# Antibody recognition of a DUF1937 protein

The target was a DUF1937 domain-containing protein from an unclassified Lentisphaerota bacterium, possibly just one domain of it. Its site combined helical surface with neighboring loops.

Target sequence: MIYLASPYSDPDLMVRQQRFLMVCREAANLMRQGEMVYSPIAHGHCISRCGLPFDADYWDAHSRLMLARCESLAVVRLPGWETSVGVQREIEMAKTMGIPIRHVAPRENAPAGAEA

Starting antibody Fv: VH: EVQLQESGPSLVKPSQTLSLTCSVTGDSIEYNIWSWIRKFPGNKLEYMGYIFLADLTLYHPSLKSRISITRDTSKNQHYLQLSSVTTEDTATYYCANLIKGYWGEGTLVTVSA VL: DIVLTQSPATLSVTPGDSVSLSCRASQSVSIALHWYQQKSHESPRLLIKYGSTLFSGIPSRFSGSGSGTDFTLSINSVETEDFGMYFCQQGATEPVTFGGGTKLEIK

A model of the two together, with the target as the first chain:
């Protein structure tokens, strides 16, 4: 099981919605390659909209428990990953647990008509 | 340079379907949320809805029964359809990316007998 | 729906005056409040994101403040190109909503 870390938190719901859908696409790309993927954002985004906080502080214990059951942490480099508090916390958790960390490049946008 | 351009009929009769196209250049529509917003006479702005990945849409509740937003990523276009229009649907229609702050030029659609 | 109430509806000023425009939300939007300018026959132009963050390319005479329910857009020393409509928009909850606007006009 791979724990897929990605940026999420923003006061604007449309930003969170975009981040949710982007990581779902990246998770699907990894799963098509045969990986078993857990994304805390794919799991928690719709749940948080049922009246729970969306911030990293609230979800920390859940994320810690799930990461401890994963073989590795993959950080997908979606816009905002470098400054994401949630991603940095997950990196520190993985280091403390001795879980391997790697980076994944997202599938980049191509200009319209640039790719065949 | 990202550019957005709305196109479609400027006059639509009541009870017909309003159909508009947003053409996007300089960025792919596949990886961004693209919205439709309209501005009524009297300067009231109304958010209509968006389309994104896997044709996931979100619509304003008051329009939900009449609105359809679709896209064609191979043409880099997204489309608005609003059925059963009345004179109250007369407005300037914009396509936009609210996250990045891009807006089209807008197109006035008049609903008149 | 979150209602955004902008005041005043119209503000008549002379170039060089400093002005403040108000936007009040019917419930807290945290800092998910954004400001737009729309001049006659133009598209809306994003000025301020997140209550106070100046958008790229916007003159420093524009500034924003506030959080929660009460927000202010300020223009220090209004210039002739600043006349037009100003709208606030909240992104904290669905549906996205806009304020009714403030018209800034020459006195």
């Amino acid at each position: 099981m791979i724990y897929l870390a990605s940026p999420y938190s923003d006061p604007d719901l449309m930003v969170r919605q975009q981040r949710f859908l982007m990581v779902c696409r990246e998770a699907a790309n990894l799963m098509r390659q045969g990986e078993m993927v857990y994304s805390p954002i794919a799991h928690g985004h719709c749940i948080s909209r049922c009246g729970l906080p969306f911030d990293a502080d609230y979800w920390d214990a859940h994320s810690r428990l799930m990461l401890a059951r994963c073989e590795s942490l993959a950080v997908v480099r979606l816009p905002g990953w470098e400054t994401s508090v949630g991603v940095q916390r997950e990196i520190e958790m993985a280091k403390t647990m001795g879980i391997p960390i790697r980076h994944v490049a997202p599938r980049e946008n191509a200009p319209a008509g640039a790719e065949a | 340079e990202v550019q957005l351009q709305e196109s479609g009929p400027s006059l639509v009769k009541p009870s017909q379907t309003l159909s508009l196209t947003c053409s996007v250049t300089g960025d792919s529509i596949e990886y961004n949320i693209w919205s439709w917003i309209r501005k009524f006479p009297g300067n009231k702005l109304e958010y209509m809805g968006y389309i994104f990945l896997a044709d996931l849409t979100l619509y304003h509740p008051s329009l939900k029964s009449r609105i359809s937003i679709t896209r064609d990523t191979s043409k880099n276009q997204h489309y608005l359809q609003l059925s059963s229009v009345t004179t109250e649907d007369t407005a300037t229609y914009y396509c936009a990316n609210l996250i990045k702050g891009y807006w089209g030029e807008g197109t006035l659609v008049t609903v008149s007998a | 729906d979150i209602v955004l109430t902008q005041s005043p509806a119209t503000l008549s000023v002379t170039p060089g005056d400093s002005v403040s425009l108000s936007c009040r939300a019917s419930q807290s939007v945290s800092i998910a409040l954004h400001w737009y300018q729309q001049k006659s026959h133009e598209s809306p132009r994003l000025l301020i994101k997140y209550g106070s963050t100046l958008f790229s390319g916007i003159p420093s005479r524009f500034s924003g403040s506030g959080s929660g329910t009460d927000f202010t857009l300020s223009i220090n020393s209004v210039e002739t190109e600043d006349f037009g409509m100003y709208f606030c928009q909240q992104g904290a909850t669905e549906p996205v909503t806009f304020g009714g606007g403030t018209k800034l006009e020459i006195k």

Numbering runs sequentially along each chain. The target's helices contributed Leu13, Met14, Val15, Gln17, Gln18, Leu21, Met22, Arg25 and Arg49, while its loops supplied Asp10 to Asp12 and a stretch around Asn109. All structures and binding outcomes were computed, and none was checked by experiment. Each mutant was built on and compared with the baseline, the best design up to that point.

## Heavy-chain p.Leu56Val

Leu56, in CDR-H2, rested against target Leu21. The mutation was classified as affinity-enhancing by prediction and entered the baseline. Valine kept the same contact, which left the gain unexplained, although a compact side chain may have fitted more easily.

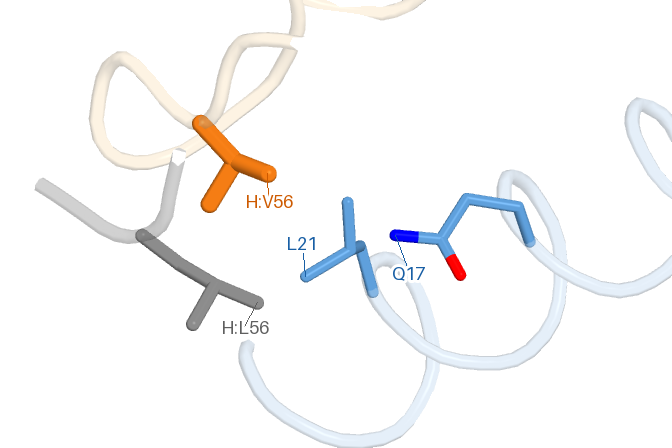
Heavy-chain p.Leu56Val near target Gln17 and Leu21, with the old side chain gray, the new one orange and target residues blue. Throughout, dashed lines are the polar contacts of just the one model drawn; a bond that most other predictions lack is treated as absent in the text.

## Light-chain p.Glu94Asp

Glu94, in CDR-L3, touched target Leu13 and formed a salt bridge with Arg49. The change seemed to do nothing to predicted binding and was not retained. Aspartate preserved both interactions, suggesting that either acid could reach the arginine.

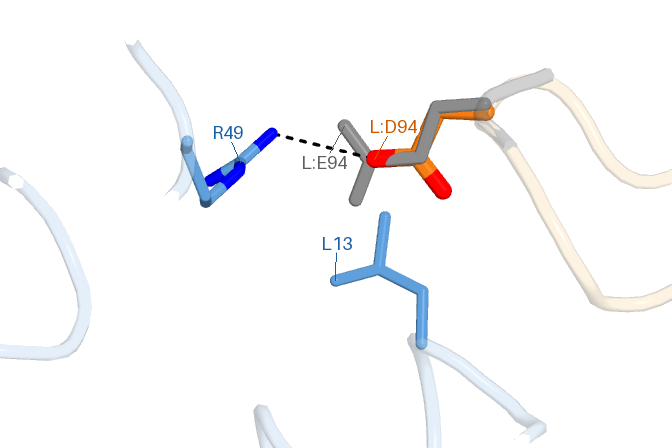
Light-chain p.Glu94Asp with target Leu13 and Arg49.

## Heavy-chain p.Ile99Ser

Ile99, in CDR-H3, lay against target Met14, Val15 and Gln18. The serine variant was predicted to engage the target far less strongly than the baseline did. Serine no longer reached Gln18, and heavy-chain Tyr47 lost Met14. A small polar residue probably covered this largely hydrophobic patch poorly.

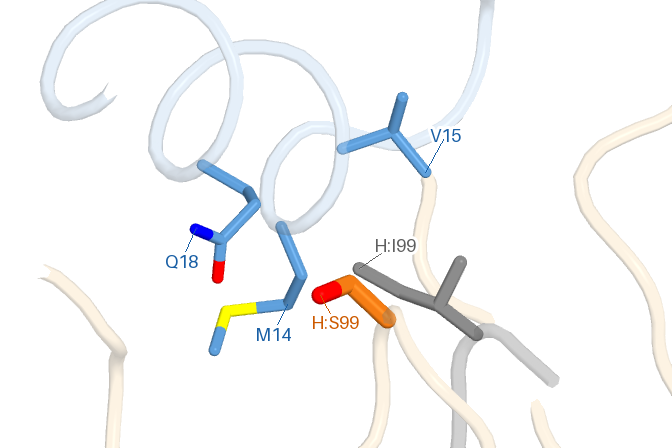
Heavy-chain p.Ile99Ser with target Met14, Val15 and Gln18.

## Heavy-chain p.Ile99Met

Methionine took the same isoleucine's place against target Met14, Val15 and Gln18. Calculations indicated that this disfavored complex formation, so Ile99 stayed. Methionine reached all the same partners, suggesting that isoleucine's branched, less flexible shape mattered alongside its hydrophobicity.

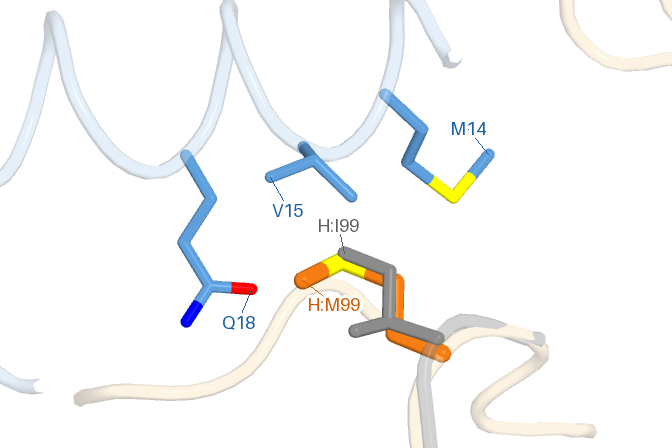
Heavy-chain p.Ile99Met with target Met14, Val15 and Gln18.

## Heavy-chain p.Ile33Pro + p.Tyr50Arg

Ile33 touched target Met14, Gln17 and Gln18, hydrogen-bonding to Gln18 through its backbone; Tyr50 adjoined Met14. Relative to the baseline, the pair made the predicted interaction much weaker. Proline, which lacks a backbone NH, lost that bond and touched only Gln18, while arginine brought a charge beside nonpolar Met14. Either could have been costly.

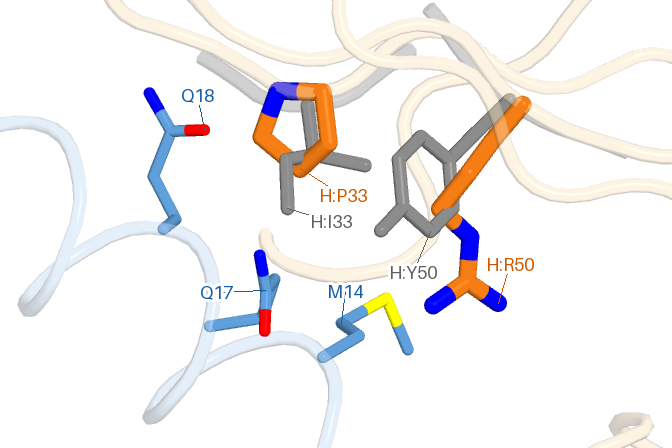
Heavy-chain p.Ile33Pro + p.Tyr50Arg with target Met14, Gln17 and Gln18.

## Heavy-chain p.Ile33Leu

Here Ile33, with its contacts to target Met14, Gln17 and Gln18, was replaced alone. Following the mutation, the modelled complex was about equally stable, and the baseline stood. Leucine touched only Met14, so the glutamine contacts, including the backbone bond, appeared dispensable.

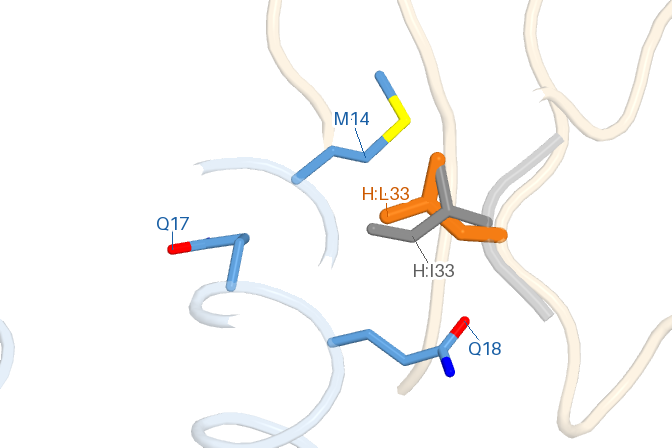
Heavy-chain p.Ile33Leu with target Met14, Gln17 and Gln18.

## Heavy-chain p.Glu30Tyr + light-chain p.Tyr50Leu

Heavy-chain Glu30 grazed target Asn109 and Ala110; light-chain Tyr50 hydrogen-bonded to Asp10 and lay over Asp10 and Pro11. The predicted classification was affinity-reducing. Tyr30 reached Arg25 and Ala110 and hydrogen-bonded to Glu115, whereas Leu50 kept only Pro11. The new contacts brought no net benefit, but neither mutation could be blamed individually.

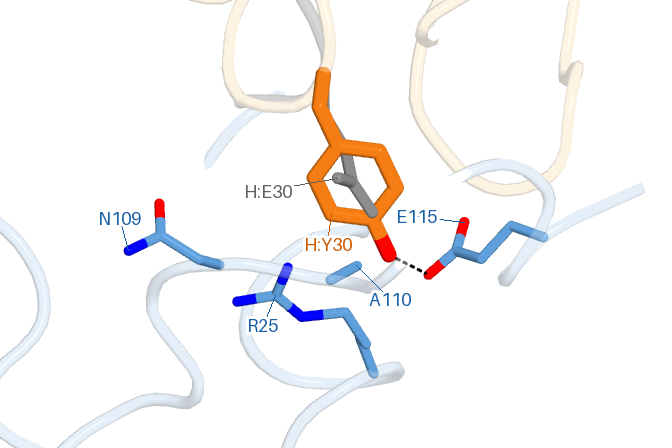
Heavy-chain p.Glu30Tyr with target Arg25, Asn109, Ala110 and Glu115.

## Heavy-chain p.Tyr31Gln + p.Phe52Asp

Tyr31 leaned on target Arg25 and Glu108, and Phe52 covered Gln18, Leu21 and Met22. The changes seemed to hurt predicted binding. Gln31 hydrogen-bonded to Arg25 and Asp52 to Gln17, but Asp52 kept only Leu21 of its former partners, and neighboring residues lost hydrophobic contacts. Polar bonds may have compensated poorly for uncovering the helix.

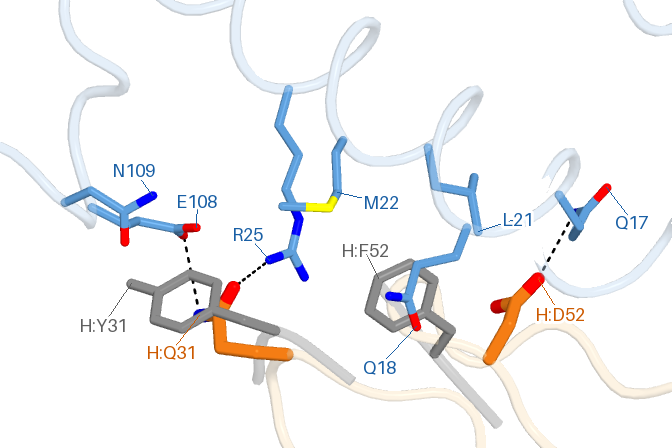
Heavy-chain p.Tyr31Gln + p.Phe52Asp with target residues including Gln17, Leu21, Met22 and Arg25.

## Heavy-chain p.Tyr31His + light-chain p.Gly91Leu

Tyr31 bordered target Arg25 and Glu108, while Gly91 shared a backbone hydrogen bond with Leu13. This variant was predicted to engage the target far less strongly than the baseline did. His31 hydrogen-bonded to Arg25. Leu91 kept the backbone bond and added contacts with Asp12 and Met14, while heavy-chain Leu98 lost Met14. Crowding was a plausible cause, though neither mutation was tested alone.

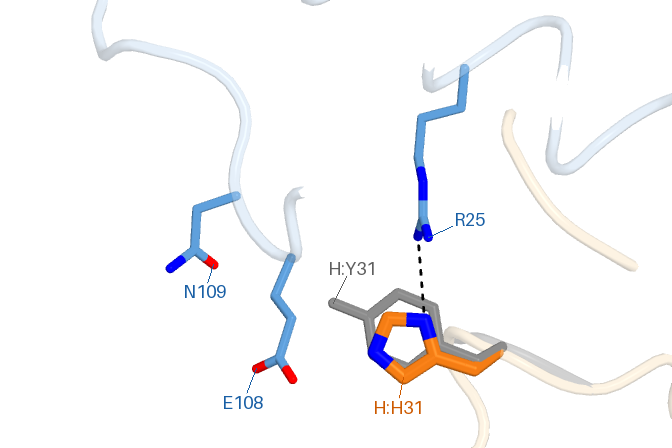
Heavy-chain p.Tyr31His with target Arg25, Glu108 and Asn109.

## Heavy-chain p.Tyr31Leu + p.Leu53Ile

Tyr31 met target Arg25 and Glu108; Leu53 spanned Leu21, Met22 and Arg25. Calculations indicated that the pair was roughly neutral toward complex formation, and it was set aside. Leu31 touched Met22, Arg25 and Asn109, while Ile53 gave up Met22, so hydrophobic coverage may simply have been redistributed.

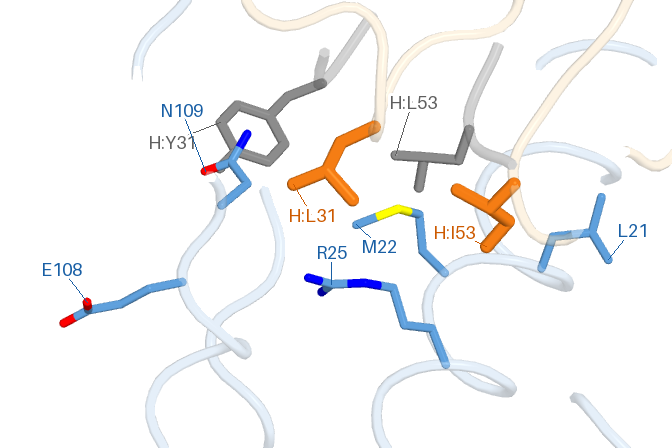
Heavy-chain p.Tyr31Leu + p.Leu53Ile with target Leu21, Met22, Arg25, Glu108 and Asn109.

## Heavy-chain p.Ala54Glu

Ala54, in CDR-H2, had no steady contact with the target. Relative to the baseline, glutamate made the predicted interaction stronger, and it was carried forward. It formed a salt bridge with target Arg25. This charge pairing probably explained the gain, which came even though heavy-chain Tyr31 no longer leaned on that arginine.

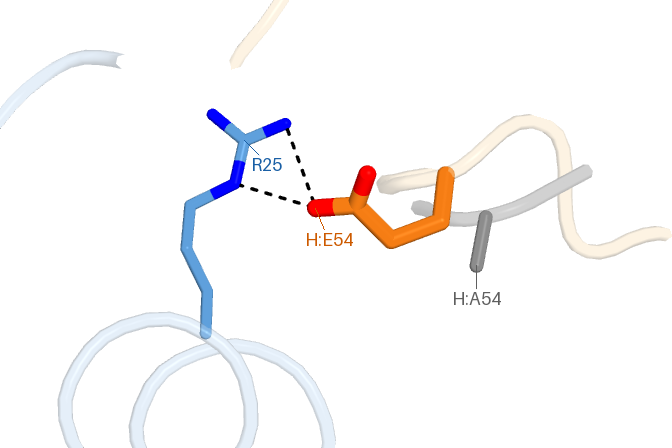
Heavy-chain p.Ala54Glu with target Arg25.

## Heavy-chain p.Val56Gly

Val56 abutted target Leu21. Following the mutation, the modelled complex was less stable, so valine remained. Glycine made no lasting contact, heavy-chain Phe52 and Leu53 lost Gln18 and Met22 respectively, and the Glu54 salt bridge disappeared. Removing the side chain may have loosened the whole loop.

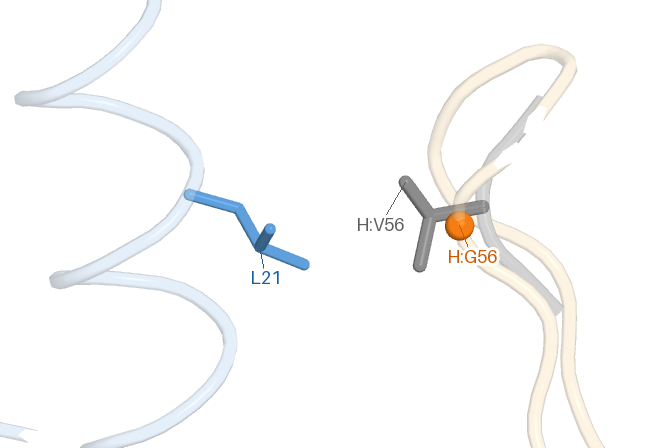
Heavy-chain p.Val56Gly with target Leu21.

## Heavy-chain p.Ile33Leu + light-chain p.Ala92Ser

Ile33 now touched target Met14 and Gln18, while Ala92 only brushed Pro11 and Leu13. The pair was classified as affinity-enhancing by prediction, and both mutations joined the baseline. Leu33 kept only Met14 and Ser92 remained peripheral, but heavy-chain Tyr31 gained Met22, Arg25 and Ala110, hinting at an indirect effect. Leucine alone had appeared neutral on an earlier baseline and serine was never isolated, so neither could take the credit.

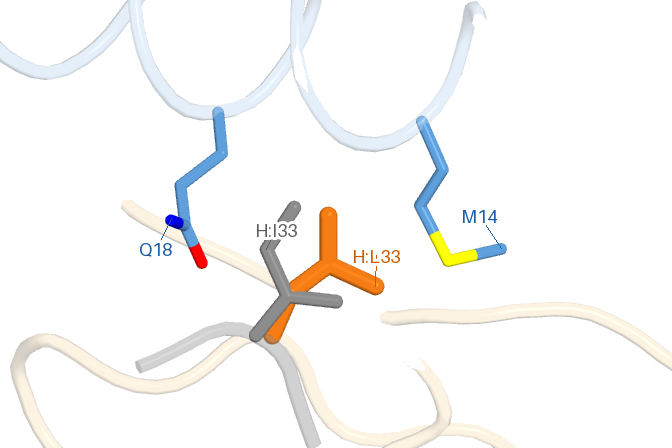
Heavy-chain p.Ile33Leu with target Met14 and Gln18.

## Heavy-chain p.Tyr50Arg + light-chain p.Tyr50Pro

The heavy-chain tyrosine hydrogen-bonded to target Gln17; its light-chain counterpart bonded to Asp10 and covered Pro11. The changes seemed to hurt predicted binding severely. Arginine kept the Gln17 bond and touched Met14, proline retained only Pro11, and heavy-chain Tyr31 lost Met22 and Arg25. Charge beside Met14 or a distorted CDR-L2 could have been responsible.

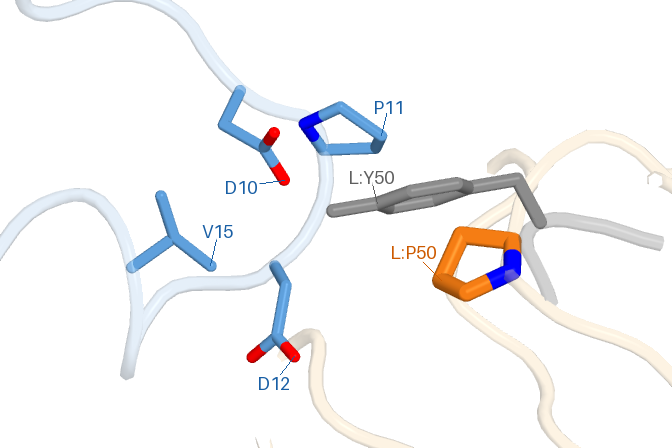
Light-chain p.Tyr50Pro with target Asp10, Pro11, Asp12 and Val15.

## Heavy-chain p.Tyr31Met + p.Tyr50Leu

Tyr31 hydrogen-bonded to target Arg25 and nestled among Met22, Asn109, Ala110 and Pro111; Tyr50 bonded to Gln17. The variant was predicted to engage the target far less strongly than the baseline did. Met31 kept Met22, Arg25 and Asn109, while Leu50 merely skimmed Meto14's side of the site. Both tyrosines' hydrogen bonds and the Glu54 salt bridge were gone, losses that may have acted together.

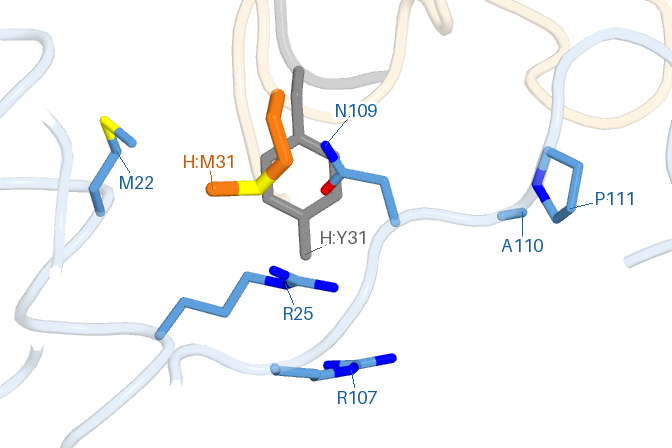
Heavy-chain p.Tyr31Met with target residues including Met22, Arg25, Asn109, Ala110 and Pro111.

## Heavy-chain p.Tyr31Phe

This mutation removed only the hydroxyl from Tyr31, which bonded to target Arg25 and touched Met22 and Asn109 to Pro111. Calculations indicated that it disfavored complex formation, and tyrosine stayed. Phenylalanine touched just Arg25 and Glu108, without the hydrogen bond. The hydroxyl probably positioned the ring in this baseline; leucine had been tolerated in a pair when tyrosine was not making that bond.

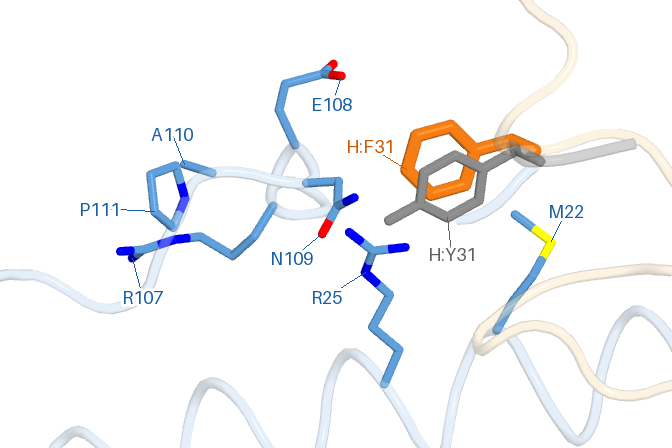
Heavy-chain p.Tyr31Phe with target residues including Met22, Arg25, Glu108 and Pro111.

## Light-chain p.Ile31Val + p.Tyr50Met

Both original residues touched target Pro11, and Tyr50 also hydrogen-bonded to Asp10. Relative to the baseline, the pair made the predicted interaction neither stronger nor weaker, and it was not adopted. Both replacements kept Pro11, but Asp10 was released. Losing that bond was therefore unlikely to explain, by itself, the earlier results with leucine and proline.

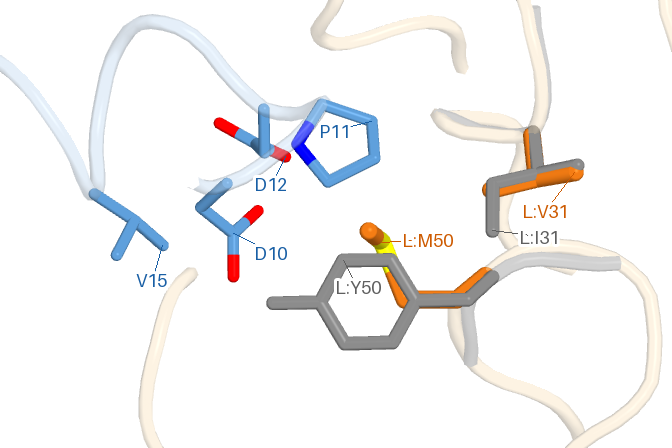
Light-chain p.Ile31Val + p.Tyr50Met with target Asp10, Pro11, Asp12 and Val15.

## The final design and the target's preferences

The best design carried heavy-chain p.Ile33Leu + p.Ala54Glu + p.Leu56Val and light-chain p.Ala92Ser. Its interface was confidently modelled, and its predicted binding was far better than the starting antibody's.

Final Fv: VH: EVQLQESGPSLVKPSQTLSLTCSVTGDSIEYNLWSWIRKFPGNKLEYMGYIFLEDVTLYHPSLKSRISITRDTSKNQHYLQLSSVTTEDTATYYCANLIKGYWGEGTLVTVSA VL: DIVLTQSPATLSVTPGDSVSLSCRASQSVSIALHWYQQKSHESPRLLIKYGSTLFSGIPSRFSGSGSGTDFTLSINSVETEDFGMYFCQQGSTEPVTFGGGTKLEIK

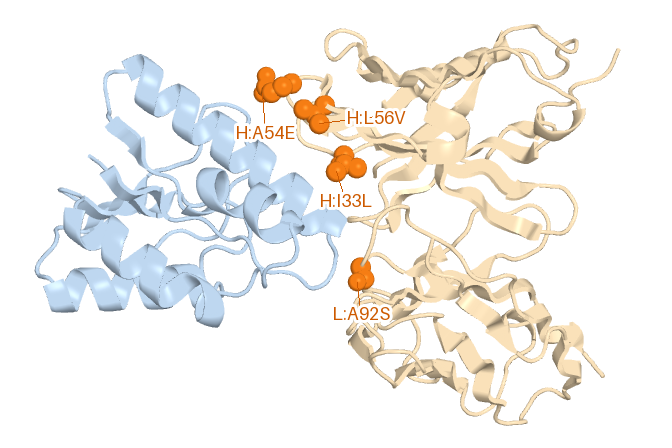
The final complex, with the target pale blue, the binder pale orange and side chains differing from the start as orange spheres.

The predictions favored hydrophobic cover for the target's helix: heavy-chain Ile99 and an aliphatic residue 33 at Met14, and Phe52, Leu53 and Val56 around Leu21 and Met22. Target Arg25 was best served by an acid at heavy-chain 54 and a hydrogen-bonding tyrosine at 31. On the light chain, either acid at 94 suited target Arg49, and nonpolar contact from 31 and 50 suited Pro11.

The predictions argued against serine or methionine at heavy-chain 99, glycine at 56 and phenylalanine at 31. Paired mutations gave less certain warnings against replacing heavy-chain Tyr50 or Phe52, enlarging light-chain Gly91, or putting proline at heavy-chain 33 or light-chain 50.